Student: How does a nanobody grip a mostly helical surface where charged and polar side chains lie among small residues such as glycine, alanine and proline? The target is a bacterial ABM domain-containing protein.

Target sequence: MMIITVFRSRLRPGVEPEYQRVARQMSELVRHMGGFVDEKRFTSDDGERVTIVRFNGRENHRAWAEHPDHVGAQQRGRAEFYSWYDISVAEETYGRRFESSLS

Starting nanobody: EVQLVESGGGLVQPGGSLRLSCAASGRTVSTLSVAWFRQAPGQEREFVAGIQGFGGTTLYADSVRGRFTNSRDNSKNTLYLQMNSLRAEDTAVYYCAASTFLLLRLLERAGSYDYWGQGTLVTVSS

Backbone model:
Amino acid sequence: MMIITVFRSRLRPGVEPEYQRVARQMSELVRHMGGFVDEKRFTSDDGERVTIVRFNGRENHRAWAEHPDHVGAQQRGRAEFYSWYDISVAEETYGRRFESSLS
Amino acid sequence: EVQLVESGGGLVQPGGSLRLSCAASGRTVSTLSVAWFRQAPGQEREFVAGIQGFGGTTLYADSVRGRFTNSRDNSKNTLYLQMNSLRAEDTAVYYCAASTFLLLRLLERAGSYDYWGQGTLVTVSS
């Protein structure tokens, strides 16, 4: 069962270099978690950030959500990095991927 | 810039107790990953106890687990090490160390820490 997390956020002014350092540490950590599928990060034209993370299995996602390093980084984000964030966690009901075949 | 000042060291008998203090300035102690290290003469610096910044997860060296308690007091911006059931092998200079947020696997490494105190001597003599 695929668990999808959508994390929307906006950074406070002046924090981007330190935020990026912490975000890289978290990305490296998460890729070694059991059930990790992928992570994608996006920035919109107006500067809003979105991170999409996929995990296979509720227990695997829970282990990441409760990981002490992740919890600590989240608390730091609330205290020092984010002006706001919005997190949604959902079970995938349907997925399909298309790729163009070219040679 | 973070500054750290240790105090509370002294001479104590085996089985006794001491509480070490590390006063921090320049940054709120709860936002720091902080640790105690110790060094006996002729030995390498050794991790004793640490607290991860923000989340507050604690780690202890196996040699002190159950005898030492590491804690923070945010109102005084101070880190404490309560040392109970002291033994001769606990004799060392104790150092307080701090850095910005550290992953747990880095908490035990002396090289991870940017800021260090001057040390306070603990002598456990029979």
């Amino acid at each position: 069962m695929m668990i999808i997390t959508v994390f929307r956020s906006r950074l406070r002014p002046g924090v981007e270099p330190e935020y990026q350092r912490v975000a890289r540490q978290m990305s490296e950590l998460v890729r070694h978690m059991g059930g990790f599928v992928d992570e994608k990060r996006f920035t919109s034209d107006d500067g809003e950030r979105v991170t999409i993370v996929r995990f296979n299995g509720r227990e695997n996602h829970r282990a990441w959500a409760e990981h002490p390093d992740h919890v600590g980084a989240q608390q730091r984000g609330r205290a020092e990095f984010y002006s706001w964030y919005d997190i949604s966690v959902a079970e995938e009901t349907y997925g399909r991927r298309f790729e163009s075949s070219l040679s | 810039e973070v500054q750290l000042v240790e105090s509370g060291g002294g001479l104590v008998q085996p089985g006794g107790s001491l509480r070490l203090s590390c006063a921090a300035s320049g940054r709120t102690v709860s936002t720091l990953s902080v640790a105690w290290f110790r060094q006996a003469p002729g030995q390498e610096r050794e991790f004793v106890a640490g607290i991860q910044g923000f989340g507050g997860t604690t780690l202890y060296a196996d040699s002190v687990r159950g005898r030492f308690t590491n804690s923070r007091d945010n109102s005084k911006n101070t880190l404490y090490l309560q040392m109970n059931s002291l033994r001769a092998e606990d004799t060392a200079v104790y150092y307080c160390a701090a850095s910005t947020f550290l992953l747990l696997r880095l908490l035990e490494r002396a090289g991870s820490y940017d800021y260090w105190g001057q040390g306070t001597l603990v002598t456990v003599s029979s």

Tutor: It has to cover the nonpolar patches while leaving polar groups a partner or access to water. Every structure here is a computed model of the two proteins together, so every outcome is a prediction, not a measurement. Numbering runs sequentially along each chain, without an antibody scheme. Each round edits the template, meaning the best design so far.

Student: What do R27->L and T31->Y in the binder's CDR1 do?

Tutor: They are predicted to weaken binding. R27 forms a salt bridge with target E80, despite lying near the target's positive R76, and T31 grazes E80. Neither replacement keeps a steady contact. Losing the charge pair is a plausible cause, though the edits are not separated.

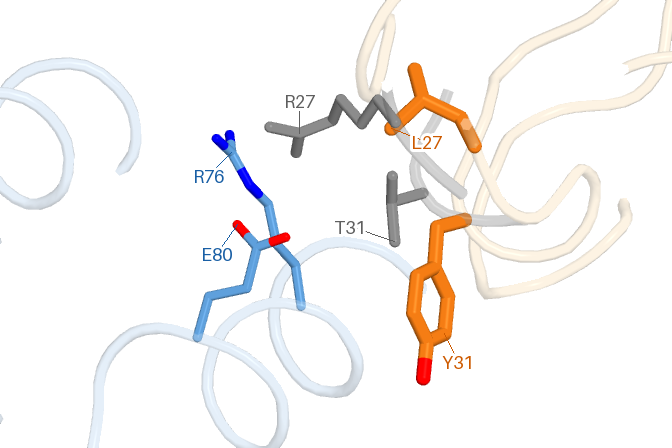
R27->L and T31->Y near target R76 and E80, with old side chains gray, new ones orange and target residues blue. These views use one predicted model apiece and draw its polar contacts as dashes; the text counts only contacts that most of the models share.

Student: And F101->L, in CDR3?

Tutor: That is a large predicted loss. The F101 ring rests against target D69, G72 and A73, whereas the leucine variant cannot be placed reliably. Glycine and alanine leave a helix surface exposed, which a broad ring probably covers better.

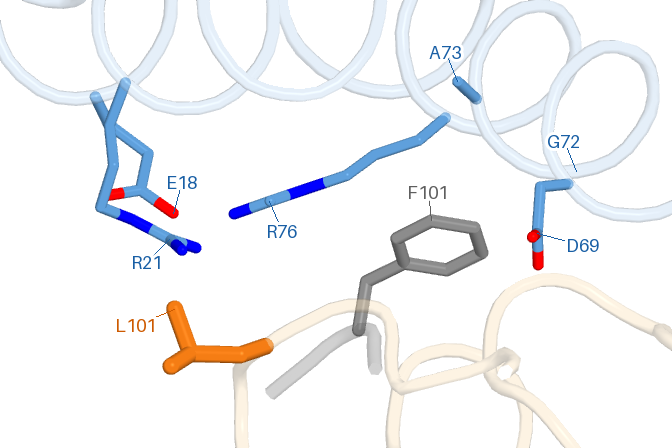
F101->L laid onto the template's pose, beside target D69, G72, A73 and R76.

Student: What about F101->Y with F54->S in CDR2?

Tutor: This is expected to be a much weaker binder. F54 lies against target Q75, R76 and E80, and the variant has no dependable pose. Serine removes that ring while tyrosine adds a hydroxyl to the other, and either could be costly.

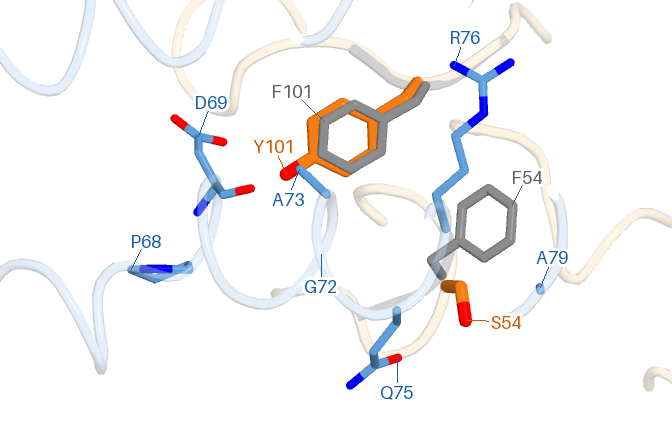
F101->Y and F54->S laid onto the template's pose, with target D69, G72, Q75 and R76.

Student: How does L102->I in CDR3 fare?

Tutor: It is predicted to impair binding severely. L102 only brushes target D69, and the variant's placement is uncertain, so contacts do not explain it. Branching nearer the backbone might disturb the loop.

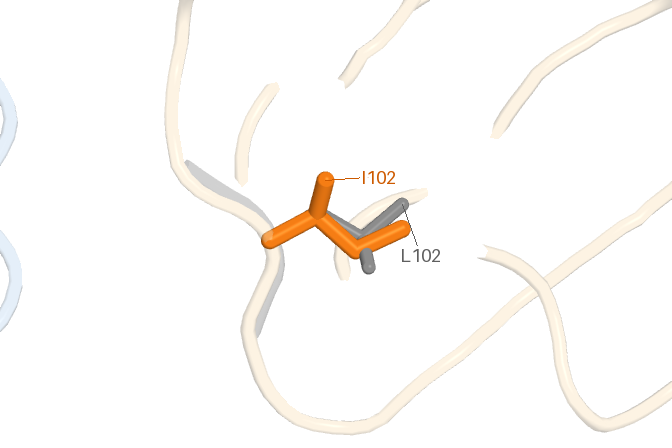
L102->I, with no target residue close enough to be drawn.

Student: Suppose the edits are T57->R in CDR2 and E108->K in CDR3.

Tutor: They are predicted to be very harmful. T57 sits against target P68, while E108 has no lasting target contact. No clear pose emerges for the variant. Crowding at the proline or the added positive charge could be responsible.

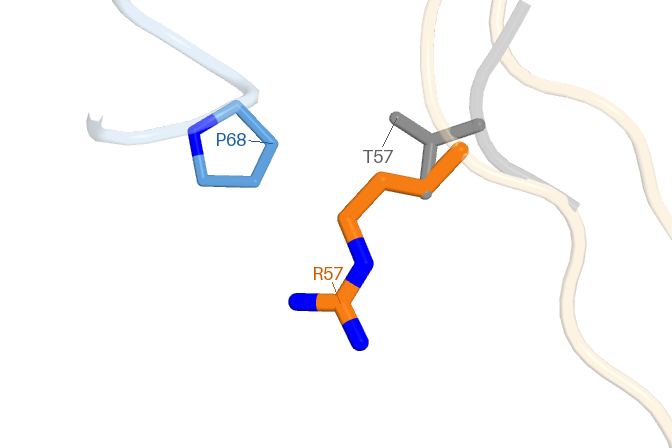
T57->R beside target P68.

Student: What happens with F54->W and F101->W?

Tutor: The pair is predicted to improve binding, and it becomes the template. W54 keeps the contacts with target Q75, R76 and E80 and adds G72 and A79. W101 retains G72 and A73, trades D69 for V22 and R76, and hydrogen-bonds to Q25. Nearby, binder L103 gains target Q25, while binder L104 stops packing against D69. Tryptophan's wider face and ring NH plausibly suit this partly polar surface, but the credit belongs to both edits together.

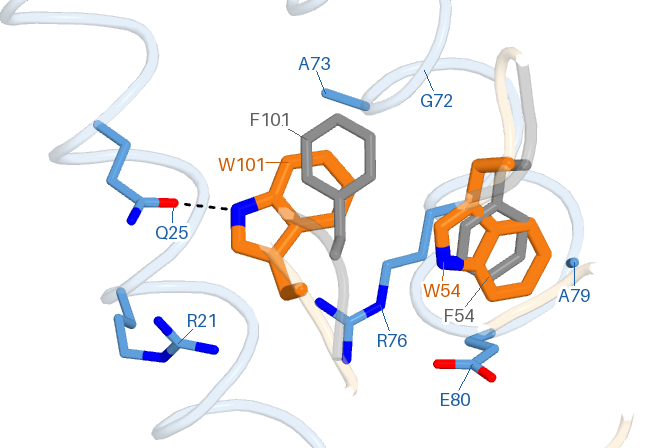
F101->W and F54->W among target Q25, G72, A73, R76, A79 and E80.

Student: From there, what about T57->L and W101->F?

Tutor: Binding is predicted to weaken sharply. L57 loses threonine's light touch on target P68, and binder L104 also leaves that proline. F101 meets target V22, Q25, M26 and A73, but lacks the hydrogen bond to Q25. Binder T100 gains hydrogen bonds to target E18 and R21, suggesting a shift whose new contacts do not repay the old.

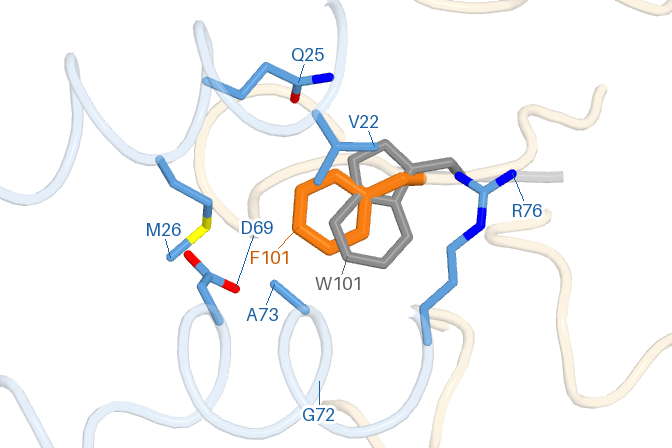
W101->F with target V22, Q25, M26 and A73.

Student: And W54->Y with L104->G in CDR3?

Tutor: A large loss is predicted. In the template, W54 spans five target residues, and L104 touches target P68 while its backbone hydrogen-bonds to D69. The variant has no trustworthy pose. Tyrosine offers less surface, and glycine removes a side chain and may loosen the loop.

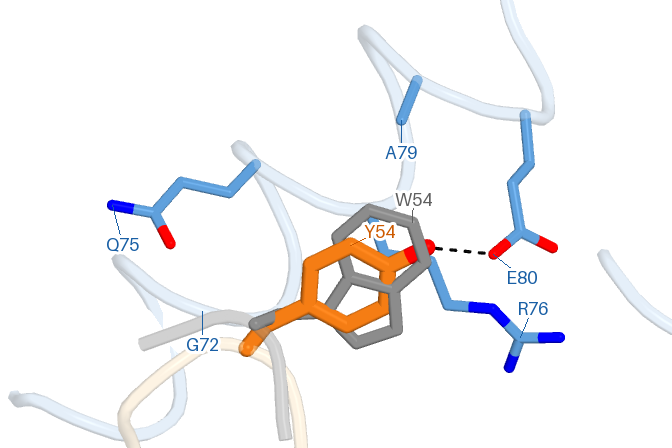
W54->Y with target G72, Q75, R76, A79 and E80.

Student: How do T100->Q and L103->H in CDR3 turn out?

Tutor: They are predicted to impair binding greatly. T100 skims target R76, and L103 rests on Q25 and D69. The new contacts are uncertain, but histidine may fit poorly where leucine can lie along the carbon portions of those side chains.

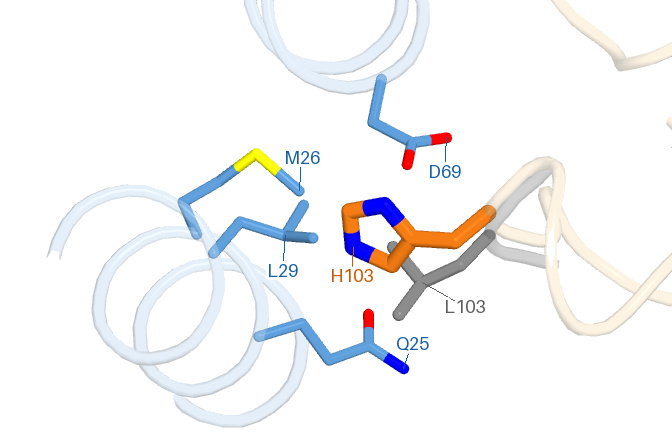
L103->H laid onto the template's pose, near target Q25, M26, L29 and D69.

Student: What does L103->F do alone?

Tutor: It too is expected to give a much weaker binder, with no reliable placement. Phenylalanine is nonpolar like leucine, so shape appears to matter beside target Q25 and D69.

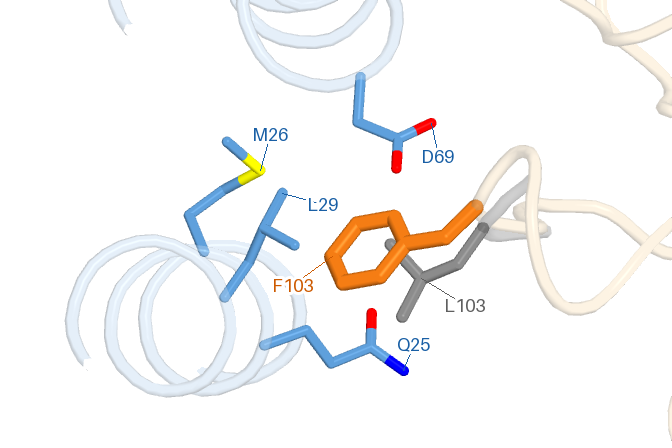
L103->F near target Q25, M26, L29 and D69.

Student: What about R27->K with W54->F?

Tutor: That round is predicted to be harmful. Lysine keeps the charge but not the salt bridge to target E80, perhaps because its reach is shorter. F54 loses target G72. Binder W101 also exchanges target V22 and its Q25 hydrogen bond for contacts with M26 and D69, so even conservative edits can alter contacts elsewhere.

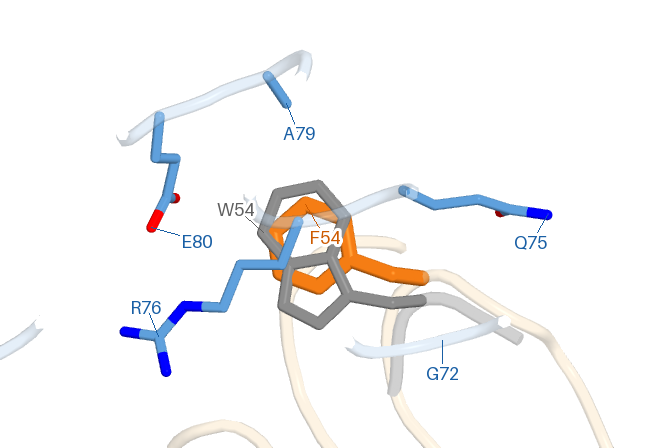
W54->F against target G72, Q75, R76, A79 and E80.

Student: And L102->Y?

Tutor: The prediction is a large loss. Leucine's marginal contact with target D69 explains little, and the variant has no settled pose. With isoleucine also disfavored, L102 may serve to shape CDR3.

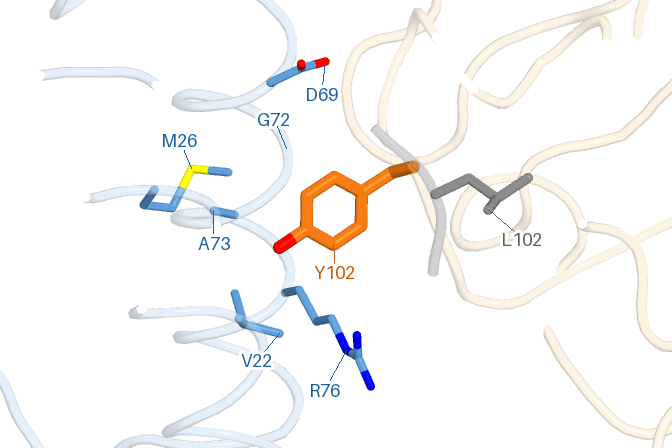
L102->Y with target V22, M26, D69 and A73.

Student: What comes of W54->F together with W101->G?

Tutor: They are predicted to weaken binding greatly, leaving no credible pose. One ring shrinks, and the ring that links target V22 and Q25 to G72, A73 and R76 disappears. That probably removes much of the interface's center.

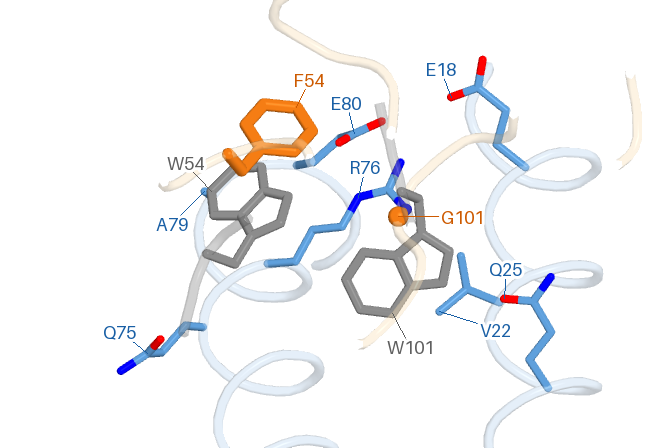
W101->G and W54->F with target V22, Q25, Q75, R76 and E80.

Student: Suppose G55->A in CDR2 accompanies L103->F.

Tutor: This is expected to be a weaker binder than the template. A55 adds a faint touch on target P68 to glycine's on G72 and Q75. F103 keeps Q25 and D69 and adds M26 and L29, so more contacts need not mean a better fit. The setback is smaller than with L103->F alone, suggesting that alanine helps in this setting.

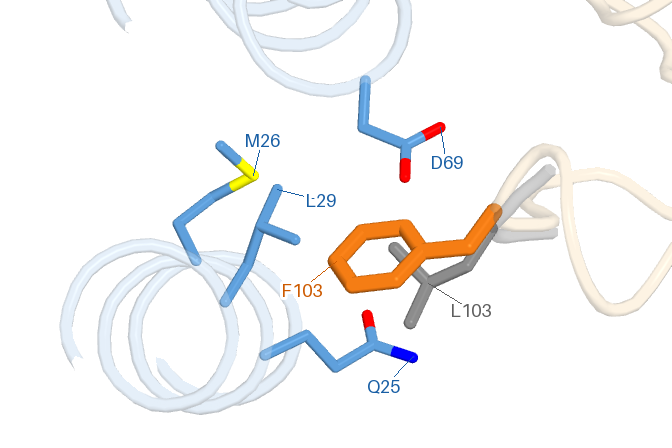
L103->F beside target Q25, M26, L29 and D69.

Student: How about W54->Y and W101->D?

Tutor: They are predicted to be very harmful. Y54 hydrogen-bonds to target E80 but loses G72 and A79. D101 keeps a hydrogen bond to target Q25 and none of tryptophan's packing, and binder R27 loses its salt bridge. Hydrogen bonds apparently cannot replace broad coverage here.

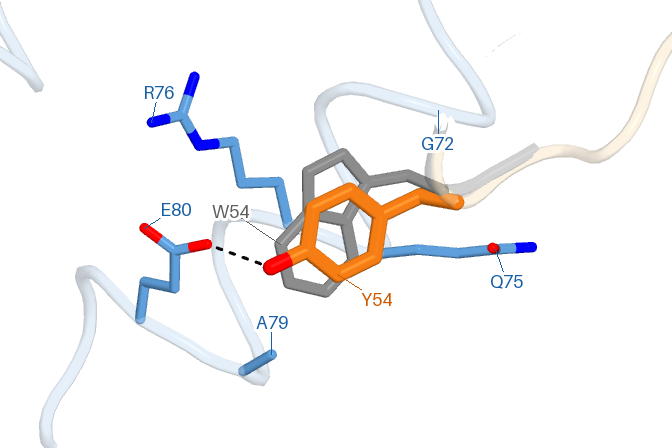
W54->Y beside target G72, Q75, R76, A79 and E80.

Student: What do G55->A and L104->I do?

Tutor: They are predicted to strengthen binding, and both enter the template. Where glycine only grazes the target, A55 makes a backbone hydrogen bond to Q75. I104 keeps the backbone hydrogen bond to target D69 and packs against D69 instead of P68. Both residues restrict backbone motion more than their predecessors and may steady the loops, though their shares are unknown.

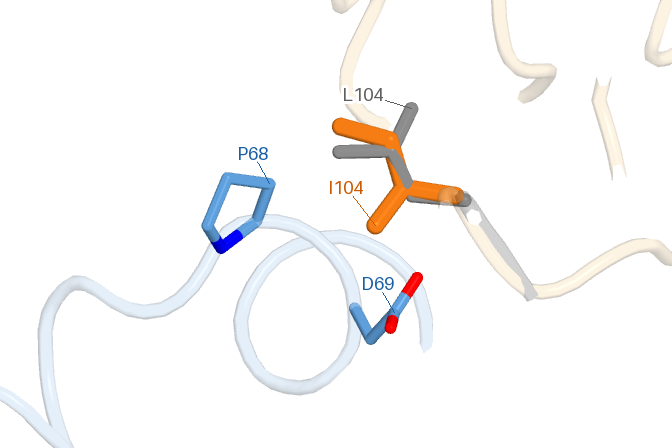
L104->I next to target P68 and D69.

Student: And Q52->L in CDR2?

Tutor: It is a predicted gain and is carried forward. Glutamine's hydrogen bond to target D69 gives way to leucine lying against P68. Binder T57 also settles against P68, and A55 swaps its Q75 hydrogen bond for contact with target V71. Covering this nonpolar patch seems worth more than polar bonds that compete with water.

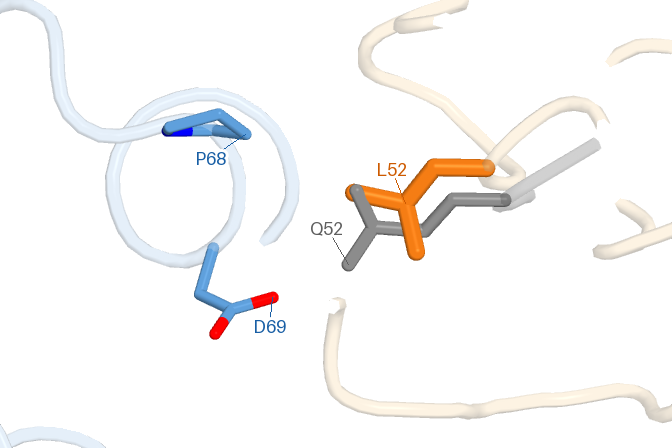
Q52->L next to target P68 and D69.

Student: What happens with R27->W and L52->I?

Tutor: They are predicted to impair binding severely. W27 loses the salt bridge to target E80, I52 loses P68, and neither finds another steady partner. The charge or leucine's particular shape could each matter.

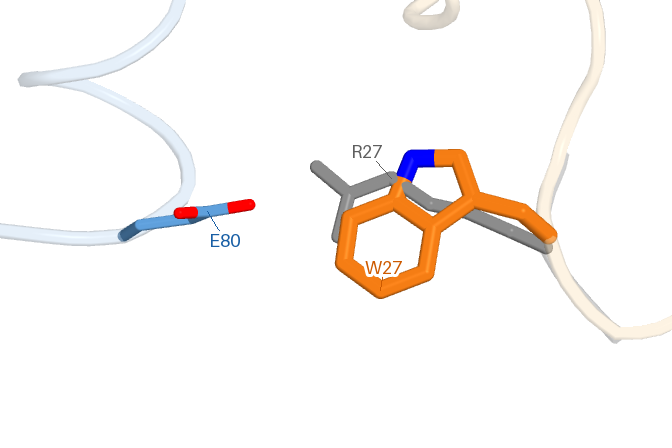
R27->W near target E80.

Student: Which design is best overall?

Tutor: The one carrying Q52->L, F54->W, G55->A, F101->W and L104->I. It is expected to be a far stronger binder than the start, and its interface is modeled with confidence.

Final nanobody: EVQLVESGGGLVQPGGSLRLSCAASGRTVSTLSVAWFRQAPGQEREFVAGILGWAGTTLYADSVRGRFTNSRDNSKNTLYLQMNSLRAEDTAVYYCAASTWLLIRLLERAGSYDYWGQGTLVTVSS

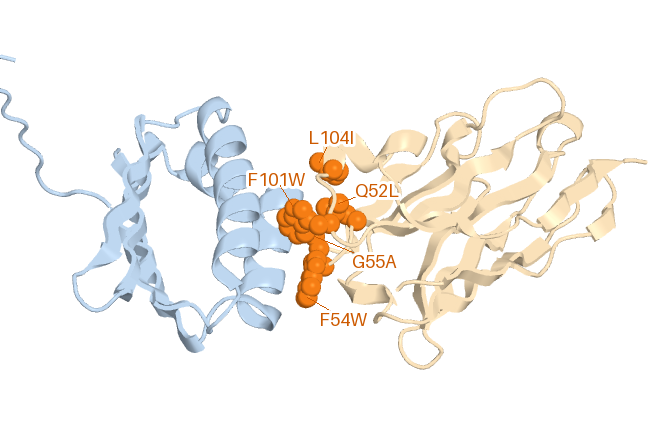
The whole final complex, with the target pale blue, the binder pale orange and side chains that differ from the start as orange spheres.

Student: So what does this target want from a binder?

Tutor: The predictions favor two broad rings at the center: binder W54 along the target helix from G72 to E80, and W101 reaching from that helix to V22 and hydrogen-bonding to Q25. Around them they favor aliphatic side chains, with L52 on target P68, A55 on V71, L103 on Q25 and D69, and I104 on P68 and D69, its backbone bonded to D69. They also favor keeping binder R27 to pair with target E80, T57 beside target P68, and L102 despite its slight contact.

The changes to avoid, several seen only in pairs, are smaller side chains at 54 and 101, rings at 103, bulkier residues at 57, glycine at 104 and replacing R27. Leucine and isoleucine should not be assumed interchangeable, because the predicted fit appears to depend on shape as well as nonpolar character.